Q: The target is an AraC family transcriptional regulator from Bacillota.

Target sequence: MSFYHILEYIDSHSSEPLEVQELARLCHMSYSHFAKLFRENYGRSCKEYIKYIRLNKAQDLLVNSDLDIDYIAQETGFYDSSHFIRQYKSWRGITPKQERKFIVS

Starting minibinder: MKIKLSEEDWRALRIFLLAAIVFFGPSDELYREVVRLKSKVFSSSDREISEEDLEVAIELMKEAKEKGFPQDEEEEKKRLERKLEEARR

The two are predicted to dock like this:
């Protein structure tokens, strides 16, 4: 797979386990080469990029559905709802519950 | 009015939006616009975009460059600008 297709791959596989070492292998690169090239092209580590894409998709589900918070965490690739809530708040500034309360009200 | 983009330009737009949604981040004033446009583009099955949304995409590319966006999108942006101009004649 060409390195320049990696963002589309990450987007379409974001709910699955994604290991940066495996993504590098898919692009026929060493881990260190892949990590350097990813940061140069996208300004963030691949691991951080994966996290932010997952959080963005979780936000979309929060605002456009009434799905349970635990279900959203699982559907967007987080294994643990507590971890999801902490990561979401760190990223967005408010909790998933607060996000939904704002939309509903 | 809907504008049909080539496969190449549509892919470039999708890749830009995937990078931009993380680059701007939820604290940036343009974040909601990026999220909205990504939703519209990624739900389309015919590579069609409204004139208004194409104008937004071009503006987001300009804003991203001004803020230090690491990808060089100038040729892609110029192609989109030409498409918008053609649609407005």
């Amino acid at each position: 797979m060409s390195f320049y297709h990696i963002l589309e791959y990450i987007d379409s596989h974001s709910s699955e386990p994604l290991e940066v070492q495996e993504l590098a292998r898919l692009c026929h690169m060493s881990y260190s080469h892949f990590a350097k090239l990813f940061r140069e092209n996208y300004g963030r580590s691949c691991k951080e990029y994966i996290k932010y894409i997952r959080l963005n998709k979780a936000q979309d589900l929060l605002v456009n559905s009434d799905l349970d918070i635990d279900y959203i965490a699982q559907e967007t690739g987080f294994y643990d709802s507590s971890h999801f809530i902490r990561q979401y708040k760190s990223w967005r500034g408010i909790t998933p519950k607060q996000e939904r309360k704002f939309i509903v009200s | 009015m809907k504008i049909k983009l080539s496969e190449e330009d549509w892919r470039a737009l999708r890749i830009f939006l995937l990078a931009a949604i993380v680059f701007f981040g939820p604290s940036d004033e343009l974040y909601r616009e990026v999220v909205r446009l990504k939703s519209k583009v990624f739900s389309s099955s015919d590579r069609e975009i409204s004139e208004e949304d194409l104008e937004v995409a071009i503006e987001l590319m300009k804003e991203a460059k001004e803020k230090g966006f690491p990808q060089d999108e100038e040729e892609e942006k110029k192609r989109l600008e030409r498409k918008l101009e053609e649609a407005r004649r």

A: All the structures and binding outcomes discussed here are computed predictions, not measurements.

Q: Does Y31->W strengthen how the binder holds onto the target?

A: Yes, it strengthens predicted binding. In the binder's second helix, Y31 hydrogen-bonds to target N56 and Q59 and rests against W91. Tryptophan keeps the bond to N56 and lies against Q59, W91 and R92. Its broader ring probably covers this patch well enough to outweigh the lost bond to Q59. This mutant becomes the parent sequence.

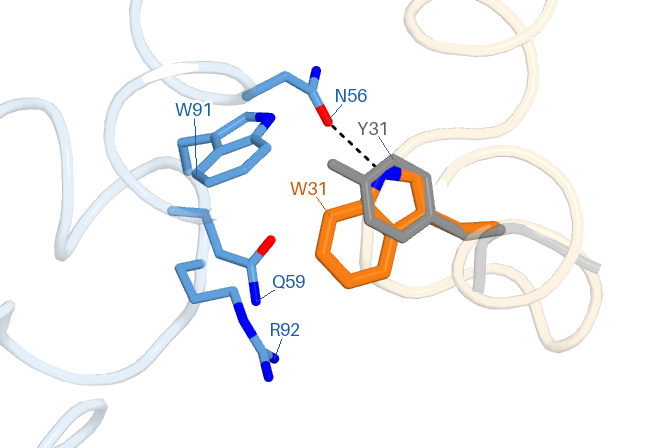
Y31->W beside target N56, Q59, W91 and R92, with the old side chain gray, the new one orange and target residues blue. Throughout, dashed lines are the polar contacts of just the one model drawn; the discussion ignores those that don't recur across predictions.

Q: Do I21->T, W31->Q, V35->H and P70->S together improve binding?

A: No, they make predicted binding far worse. Binder T21 still meets target N56, and H35 gains a hydrogen bond to target D60. However, Q31 gives up the ring's packing against target Q59, W91 and R92, and loop residue S70 loses proline's fit against target N41 and Y42. Those losses may outweigh the new bond, though no single change can be blamed.

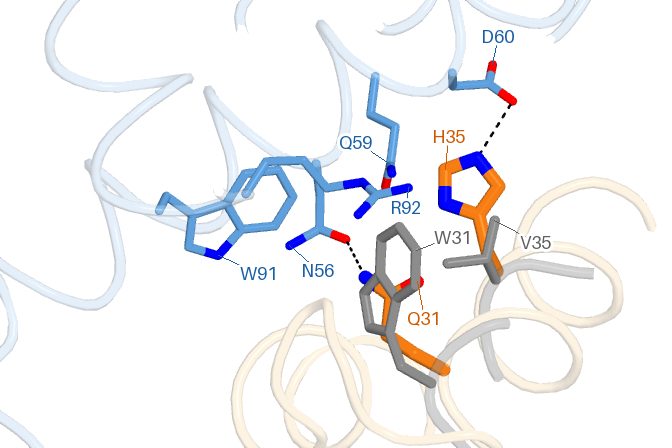
W31->Q and V35->H with target N56, Q59, D60, W91 and R92.

Q: Would R11->E, I15->V, I21->H and R32->M leave binding unaffected?

A: No, modelled binding drops sharply, and the mutant cannot be placed reliably on the target. In the parent sequence's first helix, R11 forms a salt bridge with target E8, I15 leans on that same glutamate, and I21 touches target N56. E11 could repel the glutamate, but that is only an inference from the old contacts.

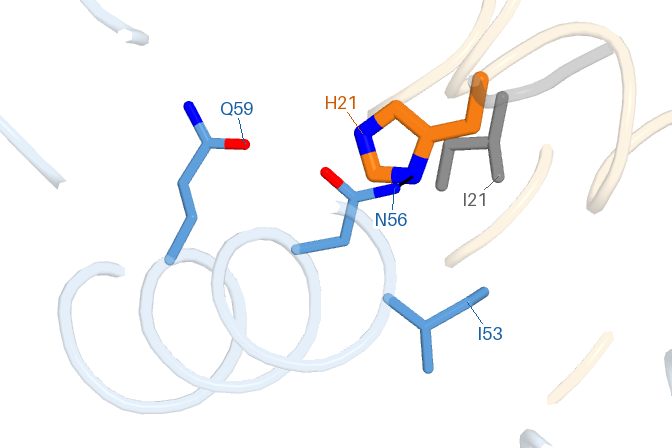
I21->H with target I53, N56 and Q59.

Q: Are R11->Y, L18->N, A19->S and P70->L tolerated without loss of affinity?

A: No, much of the predicted affinity is lost, and no dependable bound arrangement emerges. Binder L18, in the first helix, normally nestles against target L7, E8 and D11, which polar asparagine may do poorly. The mutant also removes the arginine that pairs with target E8 and the proline against target N41 and Y42, so the cause remains open.

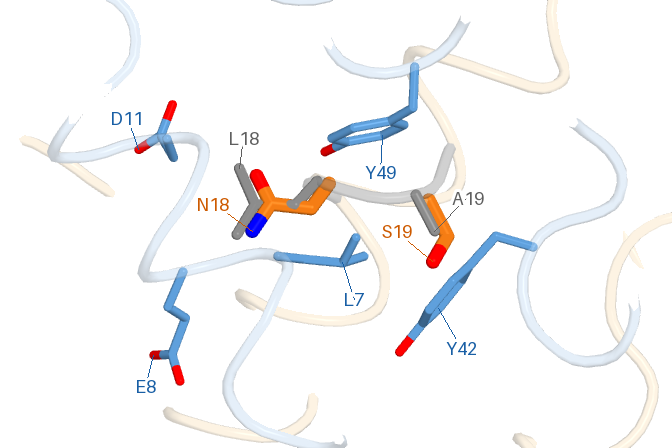
L18->N and A19->S, overlaid on the parent sequence's pose, with target L7, E8, D11, Y42 and Y49.

Q: If L18->F, A19->P, I21->D and F42->Y were made, would binding suffer?

A: Yes, it is predicted to suffer badly. The mutant's position on the target is uncertain, so its contacts cannot explain why. Proline could distort the binder's first helix, phenylalanine could crowd the space by target L7, and aspartate puts a charge where isoleucine meets target N56.

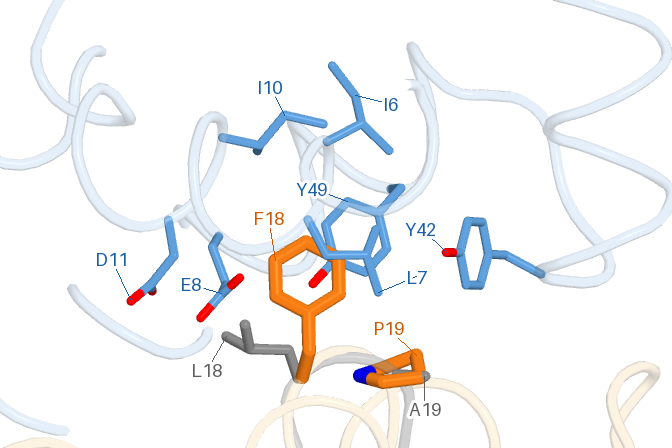
L18->F and A19->P, overlaid on the parent sequence's pose, with target L7, E8, D11, Y42 and Y49.

Q: Is binding impaired by F23->Y, R36->K, S39->R and Q71->A?

A: Not at all; predicted binding is enhanced. In the first helix, F23 only grazes target R44, whereas Y23 packs against target G43 and makes a backbone-mediated hydrogen bond with R44. In the second helix, S39 has no lasting contact, but R39 forms a salt bridge with target D60. Binder position 36 stays out of contact, and A71 loses glutamine's packing against target Y42. Y23 and R39 are plausible contributors, though neither is tested alone. All four changes enter the parent sequence.

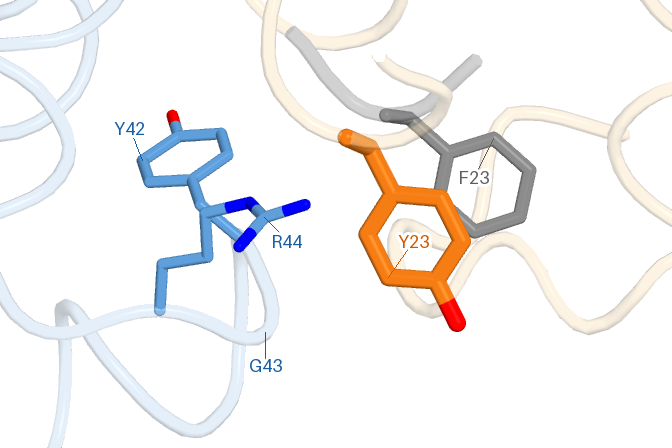
F23->Y with target Y42, G43 and R44.

Q: Does P70->K strengthen the binder's hold?

A: No, predicted binding gets weaker. The loop proline sits against target N41 and Y42, while lysine merely brushes E40 and N41. Backbone hydrogen bonds linking binder I21 to target N56 and binder Y23 to target R44 also disappear. Proline's compact, rigid ring probably helps seat the loop.

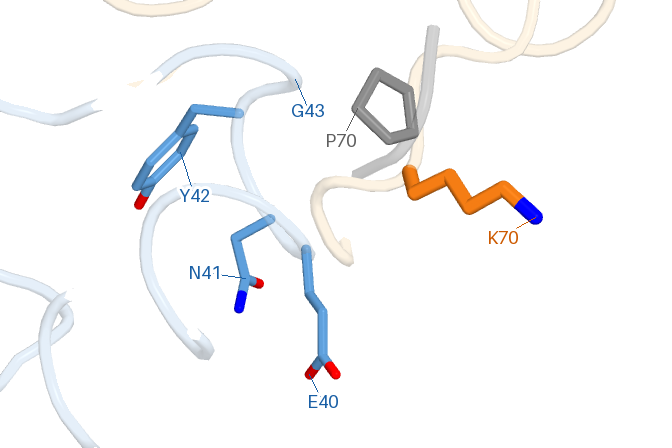
P70->K with target E40, N41, Y42 and G43.

Q: Do R11->E, L18->I, I21->V and A71->G improve binding?

A: No, computed binding is worse. Binder E11 replaces a salt bridge to target E8 with a like charge nearby, a plausible penalty. I18 retains leucine's packing and adds target I53, while the backbone hydrogen bond with target Y49 shifts to binder A19. V21 still meets target N56, and binder position 71 stays marginal.

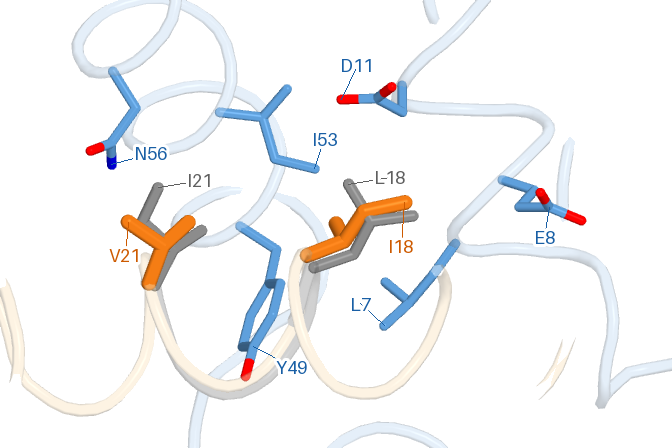
L18->I and I21->V with target L7, E8, D11, Y49, I53 and N56.

Q: Is it true that I21->V alone would leave binding unaffected?

A: Yes, it is predicted to be essentially unaffected. Valine preserves both the packing and the backbone hydrogen bond with target N56, so isoleucine's extra carbon seems dispensable. This suggests that the previous mutant's loss involves its other changes. The parent sequence keeps I21.

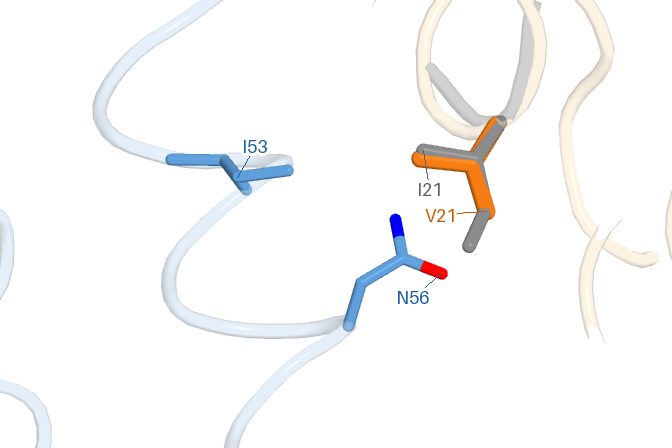
I21->V with target I53 and N56.

Q: Is D72->I tolerated without loss of affinity?

A: No, predicted affinity falls. Neither residue at this loop position touches the target consistently, and neighboring binder A71 even gains packing against target Y42. The contacts do not explain the loss.

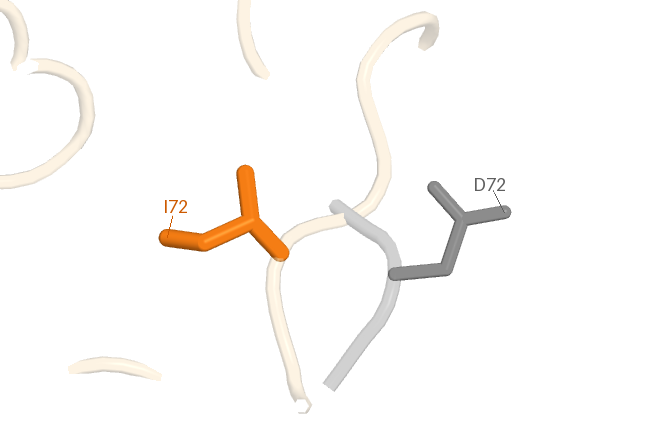
D72->I, with no target residue near enough to draw.

Q: If R11->S were made, would binding suffer?

A: No, it is expected to hold steady. Arginine lies against target H5 and E8 and pairs with the latter's charge, while serine hydrogen-bonds to E8 instead. A positive charge therefore seems optional here, at least with binder R14 still available to that glutamate. The parent sequence retains R11.

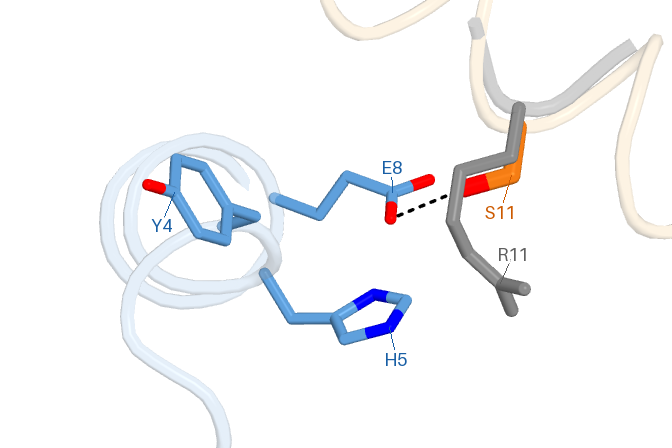
R11->S with target Y4, H5 and E8.

Q: Is binding impaired by the binder changes E8->R, A12->M, R14->M and I21->T?

A: Yes, modelled binding is impaired. Binder positions 8 and 12 make no lasting contact before or after. M14 loses the salt bridge to target E8, and T21 keeps its backbone bond with target N56 but no longer packs there. Binder L18 also loses its packing against target E8. Any of these first-helix losses could contribute.

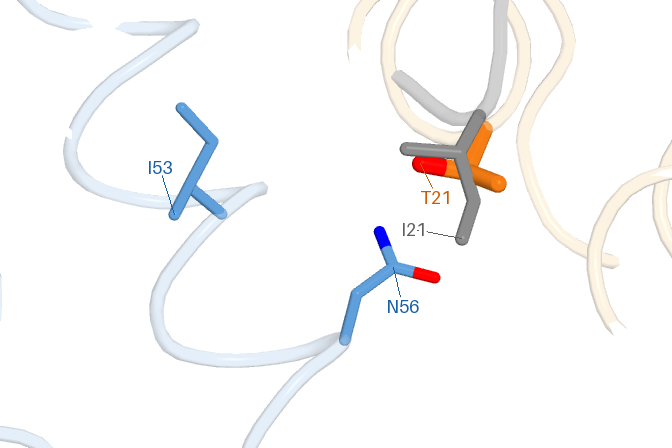
I21->T with target I53 and N56.

Q: Does V35->S strengthen the hold on the target?

A: No, predicted binding stays roughly where it was. Valine and serine both just skim target Q59 from the second helix, so there is probably little contact to lose. The change is not carried forward.

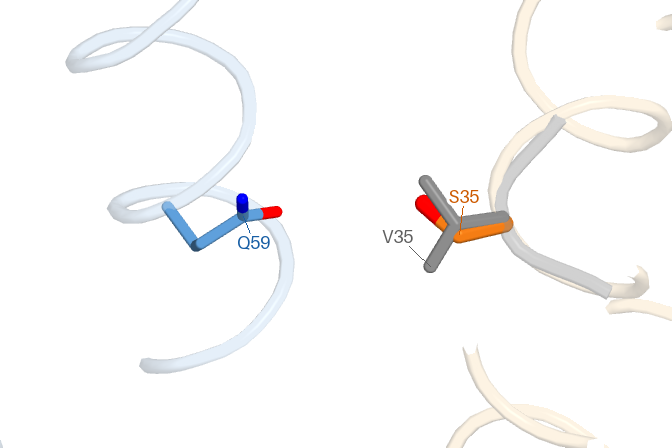
V35->S with target Q59.

Q: Do R11->N, A19->M, I21->T and V22->L improve binding?

A: No, they make predicted binding far worse, with no trustworthy placement on the target. In the parent sequence, A19 fits against target Y42, and V22 sits among target Y49, Y52 and I53. Larger side chains might push the first helix away, although the changes at binder positions 11 and 21 could also matter.

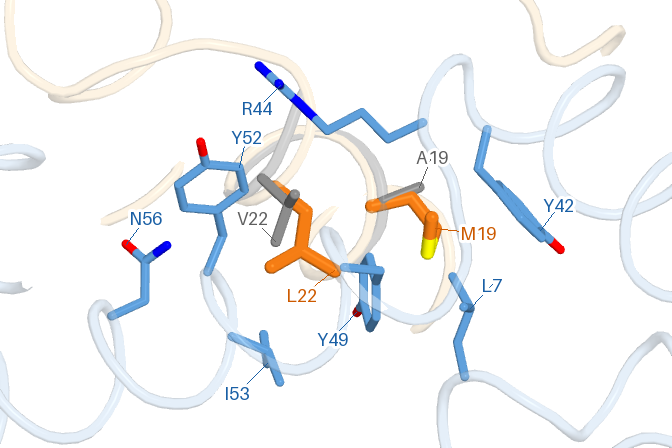
V22->L and A19->M, overlaid on the parent sequence's pose, with target Y42, R44, Y49, Y52 and I53.

Q: Would F69->L leave binding unaffected?

A: Yes, computed binding is essentially the same. Neither side chain at this loop position has a persistent target contact, which fits the result. The parent sequence keeps F69.

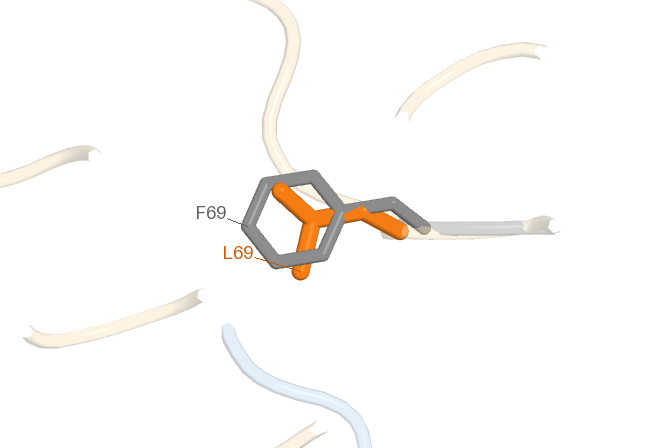
F69->L, with no target residue close enough to show.

Q: Are R14->K, Y23->F, P70->K and A71->Y tolerated without loss of affinity?

A: No, affinity is predicted to fall. Binder K14 keeps the charge but loses the salt bridge to target E8, perhaps through shorter reach. F23 gives up packing with target G43 and the bond with R44, and K70 loses proline's close fit. Y71 gains a backbone-to-backbone hydrogen bond with target N41 and packs against Y42, apparently without making up the difference. Only P70->K also appears alone, where it weakens predicted binding.

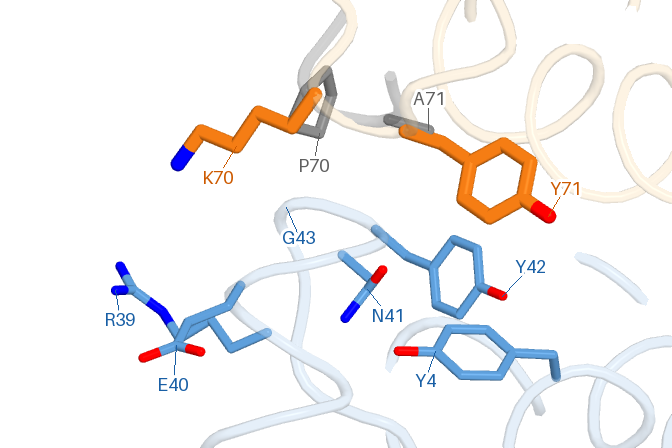
P70->K and A71->Y with target Y4, R39, E40, N41, Y42 and G43.

Q: If E48->S were made, would binding suffer?

A: No, modelled binding holds steady. This position in the binder's second strand has no stable target contact with either residue, so its charge seems unimportant to the interface. The parent sequence is unchanged.

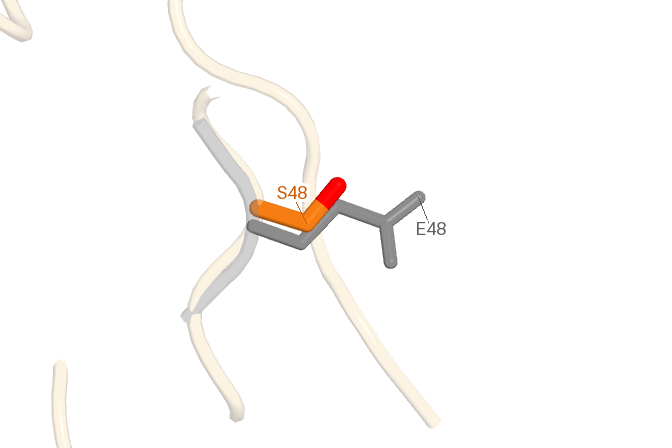
E48->S, with no target residue within drawing range.

Q: Is binding impaired by K62->R?

A: No, predicted binding is preserved. The change keeps a positive charge in the binder's third helix, and neither residue engages the target steadily. K62 stays in the parent sequence.

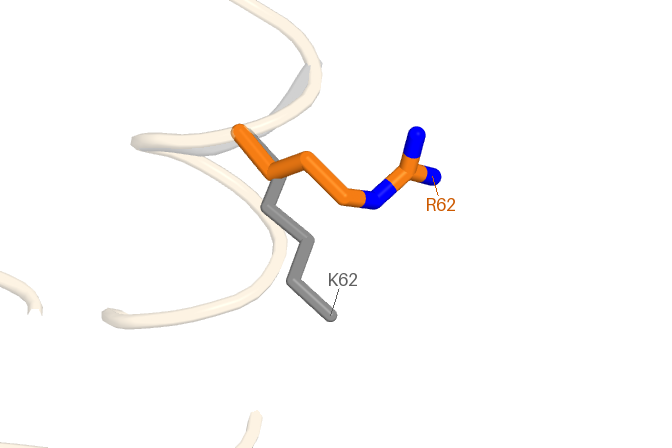
K62->R, with no target residue near enough to appear.

Q: Which design comes out best overall?

A: The predictions favor the one carrying Y31->W, F23->Y, R36->K, S39->R and Q71->A. Its computed binding is better than the starting design's, and its interface is modelled with confidence.

Final sequence: MKIKLSEEDWRALRIFLLAAIVYFGPSDELWREVVKLKRKVFSSSDREISEEDLEVAIELMKEAKEKGFPADEEEEKKRLERKLEEARR

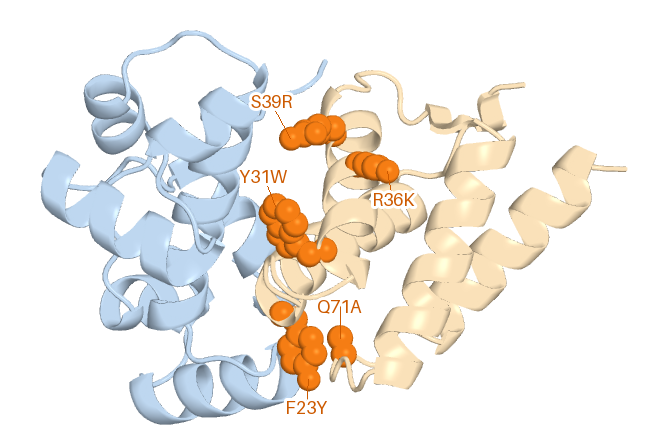
The whole final complex, with the target pale blue, the binder pale orange and side chains that differ from the start as orange spheres.

Q: What does this target want from a binder?

A: The predictions favor a closely fitting, largely nonpolar face on the binder's first helix. L18 lies against target L7, E8 and D11, small A19 against target Y42, and V22 among target Y49, Y52 and I53. Either isoleucine or valine at position 21 suits target N56. Toward one end, binder I15 and R14 engage target E8, joined by arginine or serine at 11. At the other, binder Y23 reaches target G43 and R44.

Beyond that helix, the favored binder has P26 against target W91 and R92, a broad tryptophan at 31 spanning target N56, Q59 and W91, an arginine at 39 paired with target D60, and a proline at 70 against target N41 and Y42. Single changes support the preferences for W31 and P70 most directly.

The predictions argue against binder P70->K and D72->I, although the latter has no evident contact explanation. More tentatively, because the evidence comes from combined changes, they disfavor negative charge at binder positions 11 or 21, replacing R14, putting proline in the first helix, and adding bulk or polarity to the snug patch formed by L18, A19 and V22.